# A minibinder for a bacterial DUF4287 domain-containing protein

Target, a bacterial DUF4287 domain-containing protein: MTEQKVQGPASYFPSIEKKYGRPIEEWQAVVRSAPGYGAGAKHMDLVAVLKDEHGMGHGHANAVVAYTLAQDKT

Starting minibinder: QNPHRIRRFRFPKKELEPIIEILKQGMTVKVDDDEVVLSVLEMDFDEAIEMLQIQEKRYKGNPKIKKALSRVIKAIEKAQ

Folding the sequences together gives this model.
């Protein structure tokens, strides 16, 4: 998939997969399994799960959460 | 010591206008009438530089965007 202008957070996914050794889909599963996902958890609560429990950097976590929330909208 | 110490990098809005939307896609950015404020945890400086370099390479054919990205990279490098 090309990273044409429409997929901002996804532009970081190759480097995220390389750094942490896991495909993005596994990181999305972590986000979707977080307490309150889809039921009141805020963007920053989800970012904190990736950072605090899995050692992900803030910018990388922000990109994964933003993409996952956008995918699950409606 | 707080492991989540945040550094804030302030720029005149007109200097970063071409990259505001790029910065918002992966970074904590506040934009008001006069400035752009980028907030980066000290432990994340290397990650932030790498992310900006990804965009700098992606936009190497656009001198305004490349110049603005380079300014932010240099500011973070100086704070290291």

All complexes here are modelled, and the binding outcomes drawn from them are predictions rather than measurements.

## Binder helix 3 and the target's G57–H60 segment

Round 1 makes E47Q, Q55L and R58L in helix 3 of the starting design. Binder E47 lies against target G57, G59 and H60, hydrogen-bonding to H60 and the G59 backbone. Binder Q55 hydrogen-bonds to target S11 and Y12, and R58 grazes S11. Relative to the parent, meaning the best design so far, the variant is predicted to bind far worse, so its mutations are dropped. It has no reliable pose, perhaps because glutamine lacks the carboxylate's charge and a leucine side chain cannot hydrogen-bond.

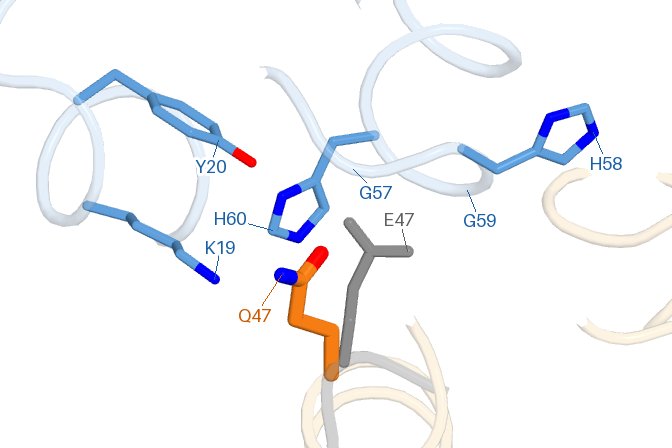
E47Q overlaid on the parent's pose, with the old side chain gray, the new one orange and target residues, including G57–H60, blue. These views use one predicted model apiece and draw its polar contacts as dashes; the description keeps to bonds found in a majority of the models.

Round 2 combines E47T, M51L and R58M. Binder M51, a turn beyond E47, rests on target Y12, G59 and H60. The computed result is a regression from the parent, with no dependable placement. Threonine probably falls short of glutamate's partners, and branched leucine may fit less well than flexible methionine.

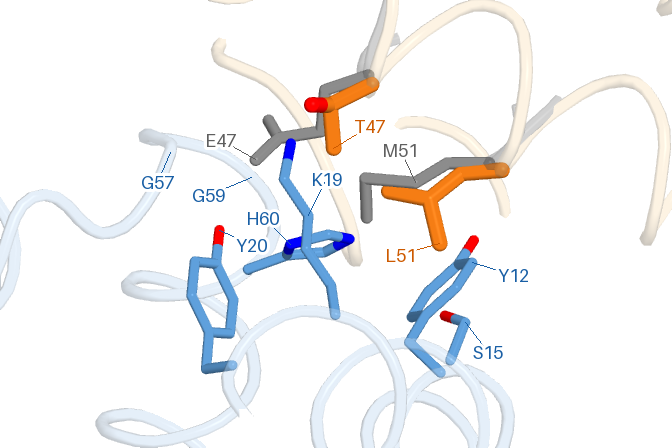
E47T and M51L overlaid near target Y12, G59 and H60.

Round 3 introduces T28S, E47R and E50M. Binder T28, on strand 2, hydrogen-bonds to target H58, while binder E50 brushes target S15 and H60. This variant is modelled as a much weaker binder, and its contacts are uncertain. Arginine at 47 puts a positive donor where an acceptor was, a plausible but unisolated cause.

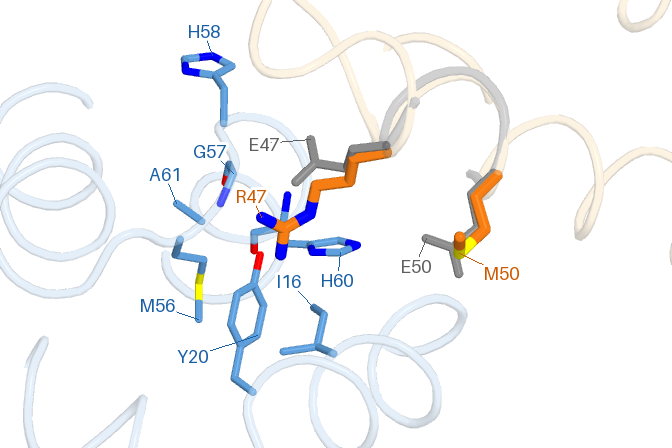
E47R and E50M overlaid near target Y20, H58 and H60.

Round 4 tries N2Q, I54E and R58K. Binder N2 has no lasting contact, I54 skims target S11, Y12 and S15, and R58 just reaches S11. Swapping these in is expected to weaken binding. No clear pose emerges; a charge at 54 may be unwelcome beside the target's aromatic ring.

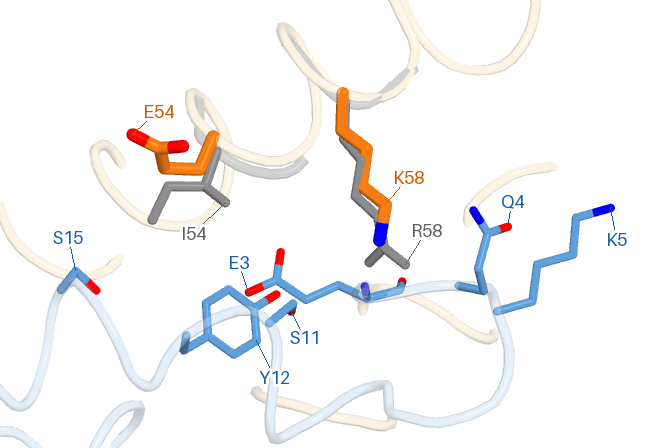
I54E and R58K overlaid near target S11, Y12 and S15.

Round 5 pairs M27T, at a loop residue grazing target N62, with M51T, at the contact with target Y12, G59 and H60. Predicted binding is far worse than the parent's. The placement is unreliable, but short, polar threonine probably cannot cover the surface that M51 does.

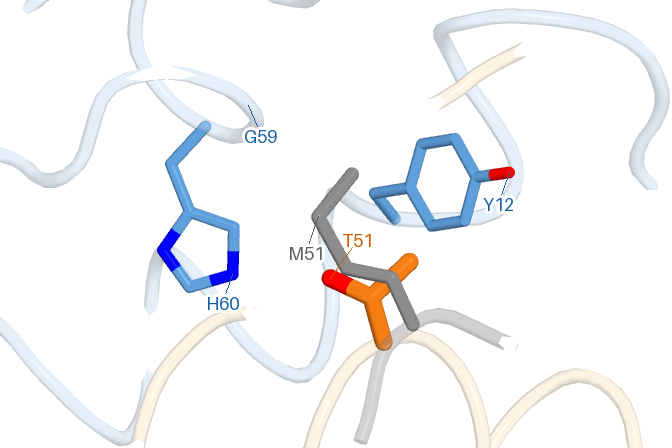
M51T beside target Y12, G59 and H60.

Round 6 makes D44K, M51G and I54L along helix 3. Binder D44 lightly touches target G57 and H58, and the other two face target Y12. The prediction is a large regression, without a settled pose. Glycine removes the packing side chain at 51 and may also loosen the helix.

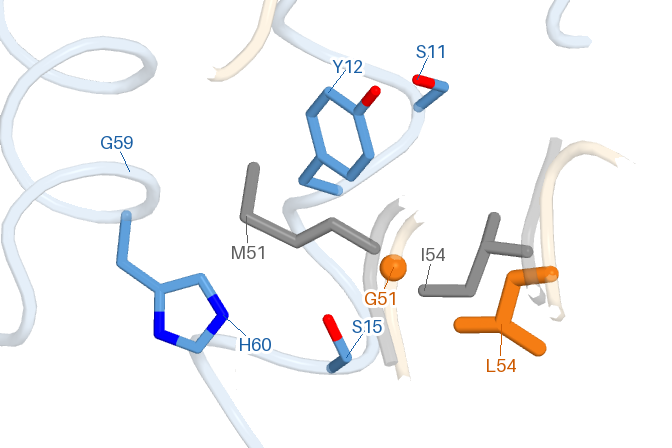
M51G and I54L overlaid near target Y12, G59 and H60.

Round 7 combines D44T, I54L and R58K, whose parent residues only skim the target, around H58, Y12 and S11 respectively. The variant is computed to be a much weaker binder. It cannot be placed with confidence, and such slight contacts do not explain so large a loss.

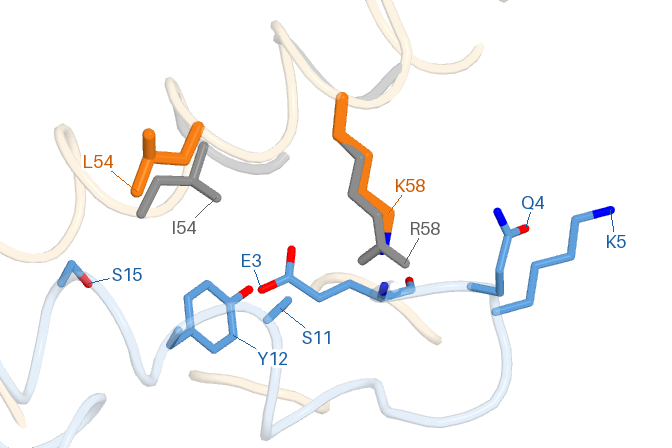
I54L and R58K overlaid near target K5, S11 and Y12.

## Binder helices 2 and 3 around the target's Y12

Round 8 introduces I22W and E50S. Binder I22, in helix 2, brushes target Y12, as E50 does target S15 and H60. The swap is predicted to leave a weaker binder. Its contacts are unresolved; tryptophan may be too bulky here, although E50S could also be responsible.

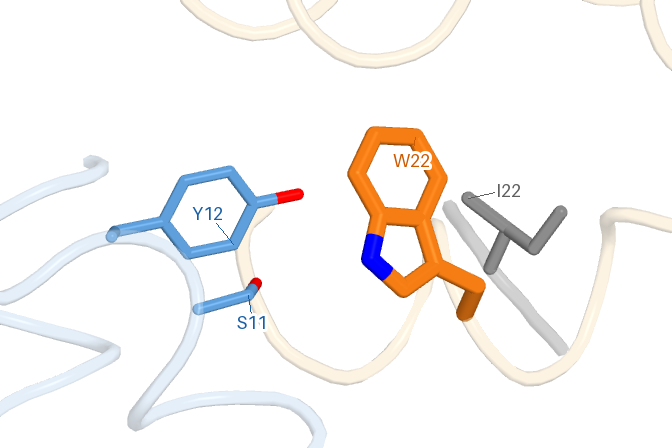
I22W overlaid near target S11 and Y12.

Round 9 makes E47D and M51R, at the binder residues that share target G59 and H60. Relative to the parent, modelled binding is far worse, and no trustworthy pose results. Aspartate keeps the charge but probably lacks the reach, while arginine brings a charge to a site that seems to prefer nonpolar packing.

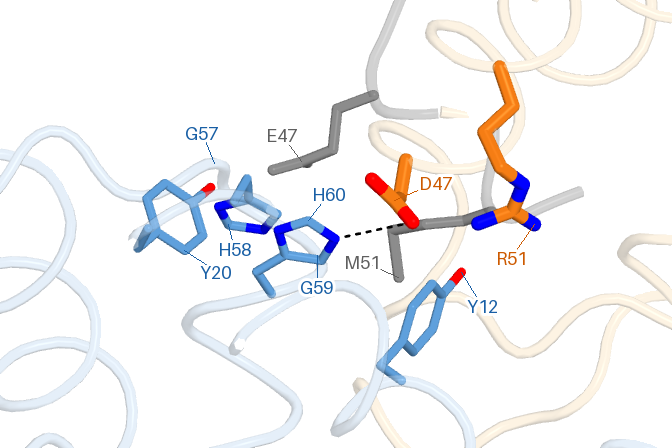
E47D and M51R beside target Y12 and G57–H60.

Round 10 tries I19V, G26F and R58K. Binder I19 makes no steady contact, G26 grazes target G59 and N62, and R58 grazes target S11. The computed outcome is a step back from the parent. The pose is uncertain, though a rigid ring may be hard to accommodate at 26.

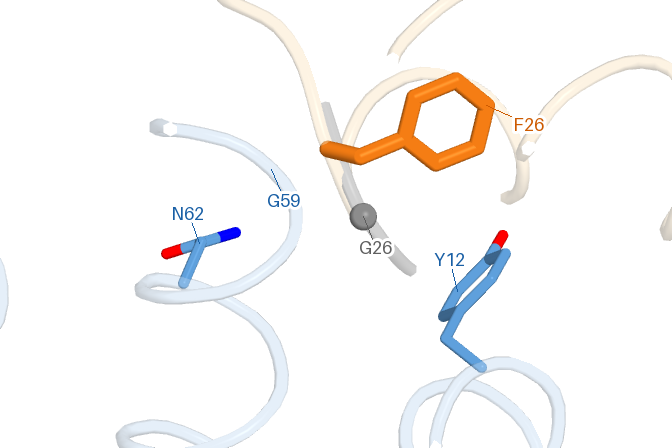
G26F beside target Y12, G59 and N62.

Round 11 combines E15G, E47D and A79S. Of these binder positions only 47 steadily engages the target, at G57, G59 and H60. The variant is predicted to be a weaker binder, with no firm placement. This suggests that side-chain length matters at 47, although the other mutations could disturb their helices.

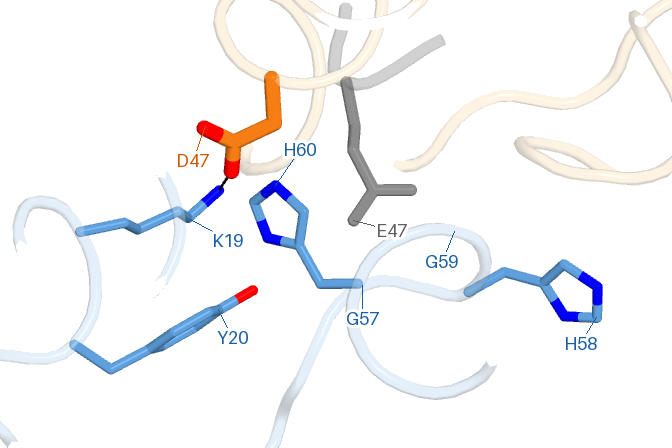
E47D beside target Y20 and G57–H60.

Round 12 introduces G26M, E56L and R58N. Binder G26 just meets target G59 and N62, E56 has no lasting contact, and R58 brushes target S11. Swapping these in is expected to give a much stronger binder, and the variant becomes the parent.

Binder M26 now packs against target Y12, N58 hydrogen-bonds to target S11, and L56 makes no steady contact. Binder Q25 leaves target G8 to pack on and hydrogen-bond with Y12, and its backbone bonds to target N62. Binder Q55 loses its bond to S11. Flexible methionine may fit where phenylalanine does not, helping helix 2 settle around Y12, but no single mutation can be credited.

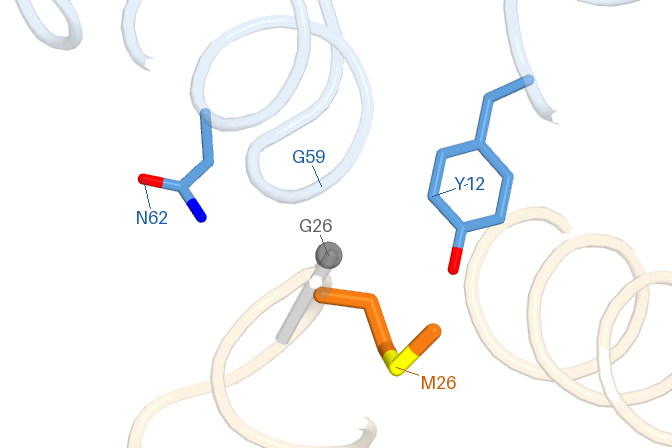
G26M beside target Y12, G59 and N62.

Round 13 makes D33G in a binder loop and A68S in helix 4, neither in steady contact with the target. The variant is predicted to bind better than the parent, and both mutations carry forward. The new residues also stay off the interface, while binder M26 and Q55 stop packing on target Y12. The contacts do not explain the gain.

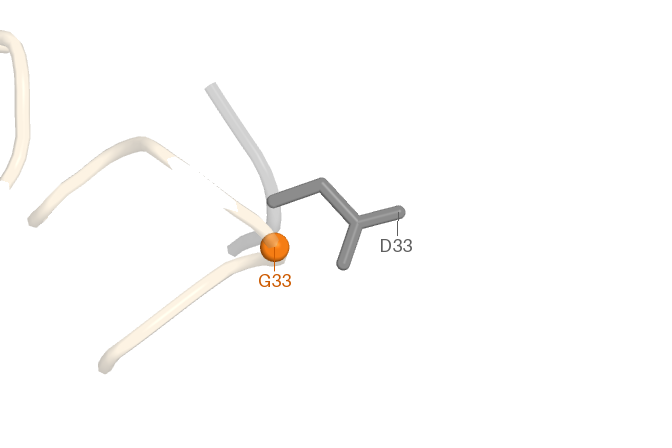
D33G, with no target residue close enough to draw.

## Binder side chains facing the target's V6, Q7, S15 and H58

Round 14 pairs E47M with E50F. In this parent, E47 hydrogen-bonds to the backbone of target H58, G59 and H60 and to the H60 side chain, and E50 hydrogen-bonds to target S15. The model gives a large regression and no dependable pose. Neither hydrophobic replacement can bond as a carboxylate does, which probably leaves polar target groups unsatisfied.

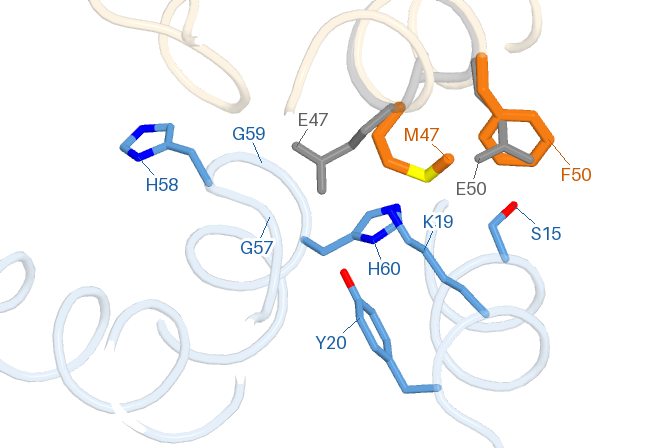
E47M and E50F overlaid near target S15 and G57–H60.

Round 15 tries Q25S, D44T and E50M. Binder Q25 lies against target Y12 and hydrogen-bonds to it and to the Q7 backbone. Binder D44 bonds to the target's H58 backbone, and E50 to its S15. The variant is predicted to be a far weaker binder. Its placement is unclear, but serine is probably too short to bridge Q7 and Y12, and both acidic groups are gone.

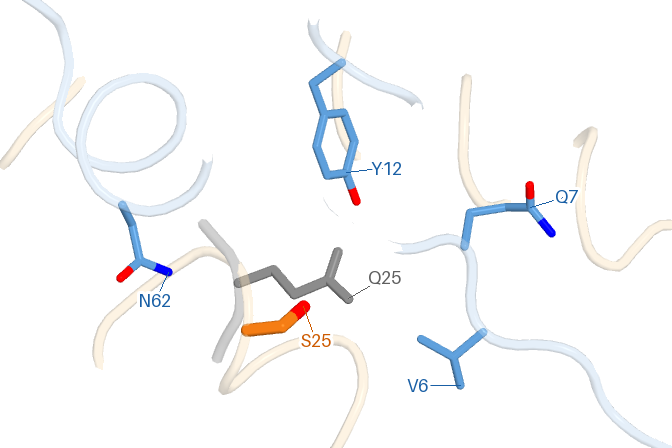
Q25S overlaid near target Q7, Y12 and N62.

Round 16 combines I22Y and E50S, where binder I22 rests on target V6 and E50 bonds to target S15. This swap is expected to leave a much weaker binder. Binder Y22 packs against target M1 and V6 and hydrogen-bonds to Y12, while S50 only grazes S15. Binder Q25 loses its hold on target Q7 and Y12. The larger ring may displace Q25, so that new contacts come at the cost of better ones, though E50S may share the blame.

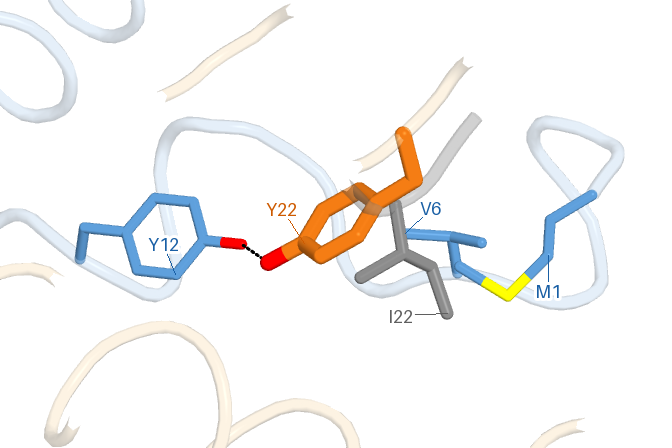
I22Y beside target M1, V6 and Y12.

Round 17 introduces Q25Y, E47Q and Q55F. Both binder glutamines hydrogen-bond to target Y12 and the Q7 backbone, while E47 holds target H58–H60. Computed binding is far worse than the parent's, with no reliable contacts to inspect. Aromatic rings probably cannot reproduce the glutamines' bonding geometry, and position 47 again loses its charge.

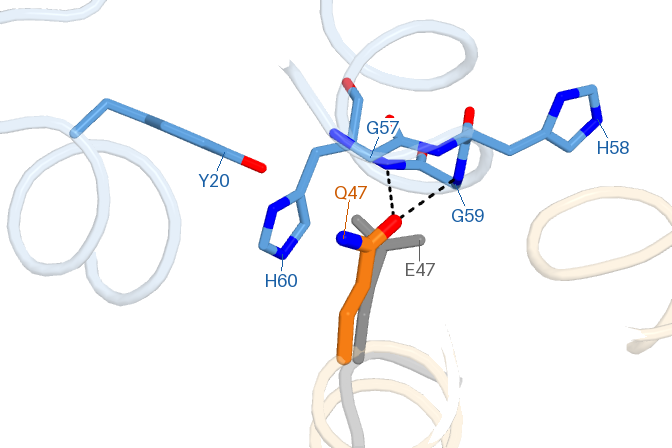
E47Q beside target Y20 and G57–H60.

Round 18 makes Q25M and E47P, at the binder's links to target Q7 and Y12 and to H58–H60. The prediction is a steep regression, and the pose is undetermined. Both polar side chains are lost, and proline may also distort helix 3.

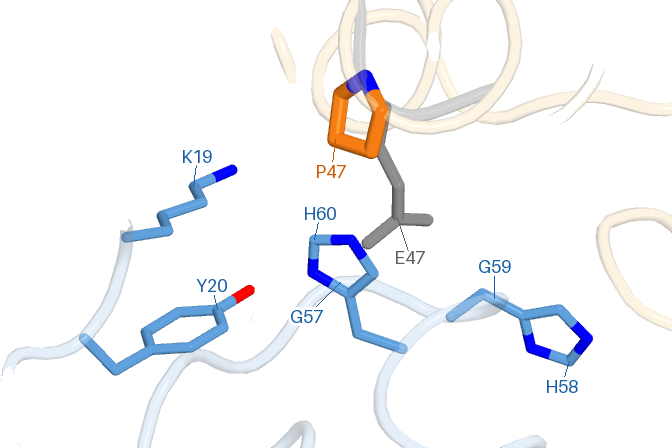
E47P overlaid near target G57–H60.

## The whole interface

The best design is that of round 13, which carries G26M, D33G, E56L, R58N and A68S. It is confidently modelled and predicted to bind far better than the start.

Final minibinder: QNPHRIRRFRFPKKELEPIIEILKQMMTVKVDGDEVVLSVLEMDFDEAIEMLQIQLKNYKGNPKIKKSLSRVIKAIEKAQ

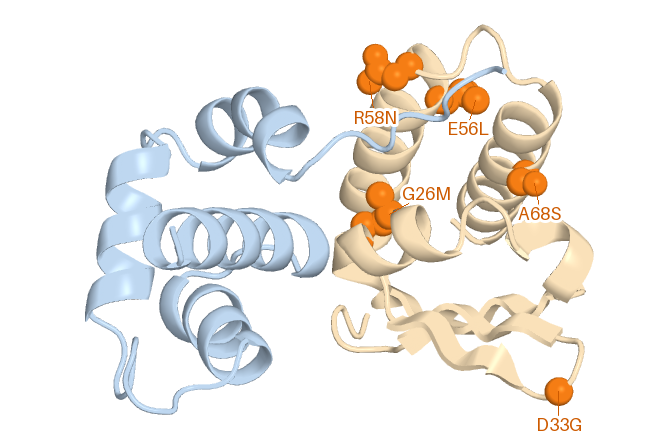
The final complex, with the target pale blue, the binder pale orange and side chains that differ from the start as orange spheres.

The predictions favor glutamate at binder position 47, whose charge and reach appear to suit the target's H58–H60 backbone. Around target Y12 they favor nonpolar packing from binder M51 and I54, with glutamines at 25 and 55 bridging that tyrosine and the target's Q7 backbone. At the edges, binder D44 and E50 supply hydrogen bonds to target H58 and S15, binder I22 and N58 lie against target V6 and Q7, and binder Y59 engages the target's Q4–V6 loop.

They disfavor replacing E47 or either glutamine, shortening or charging M51, removing the acids at 44 and 50, and placing aromatic rings at 22 or 26. Because every round changes several residues, each preference remains an inference from combined mutations.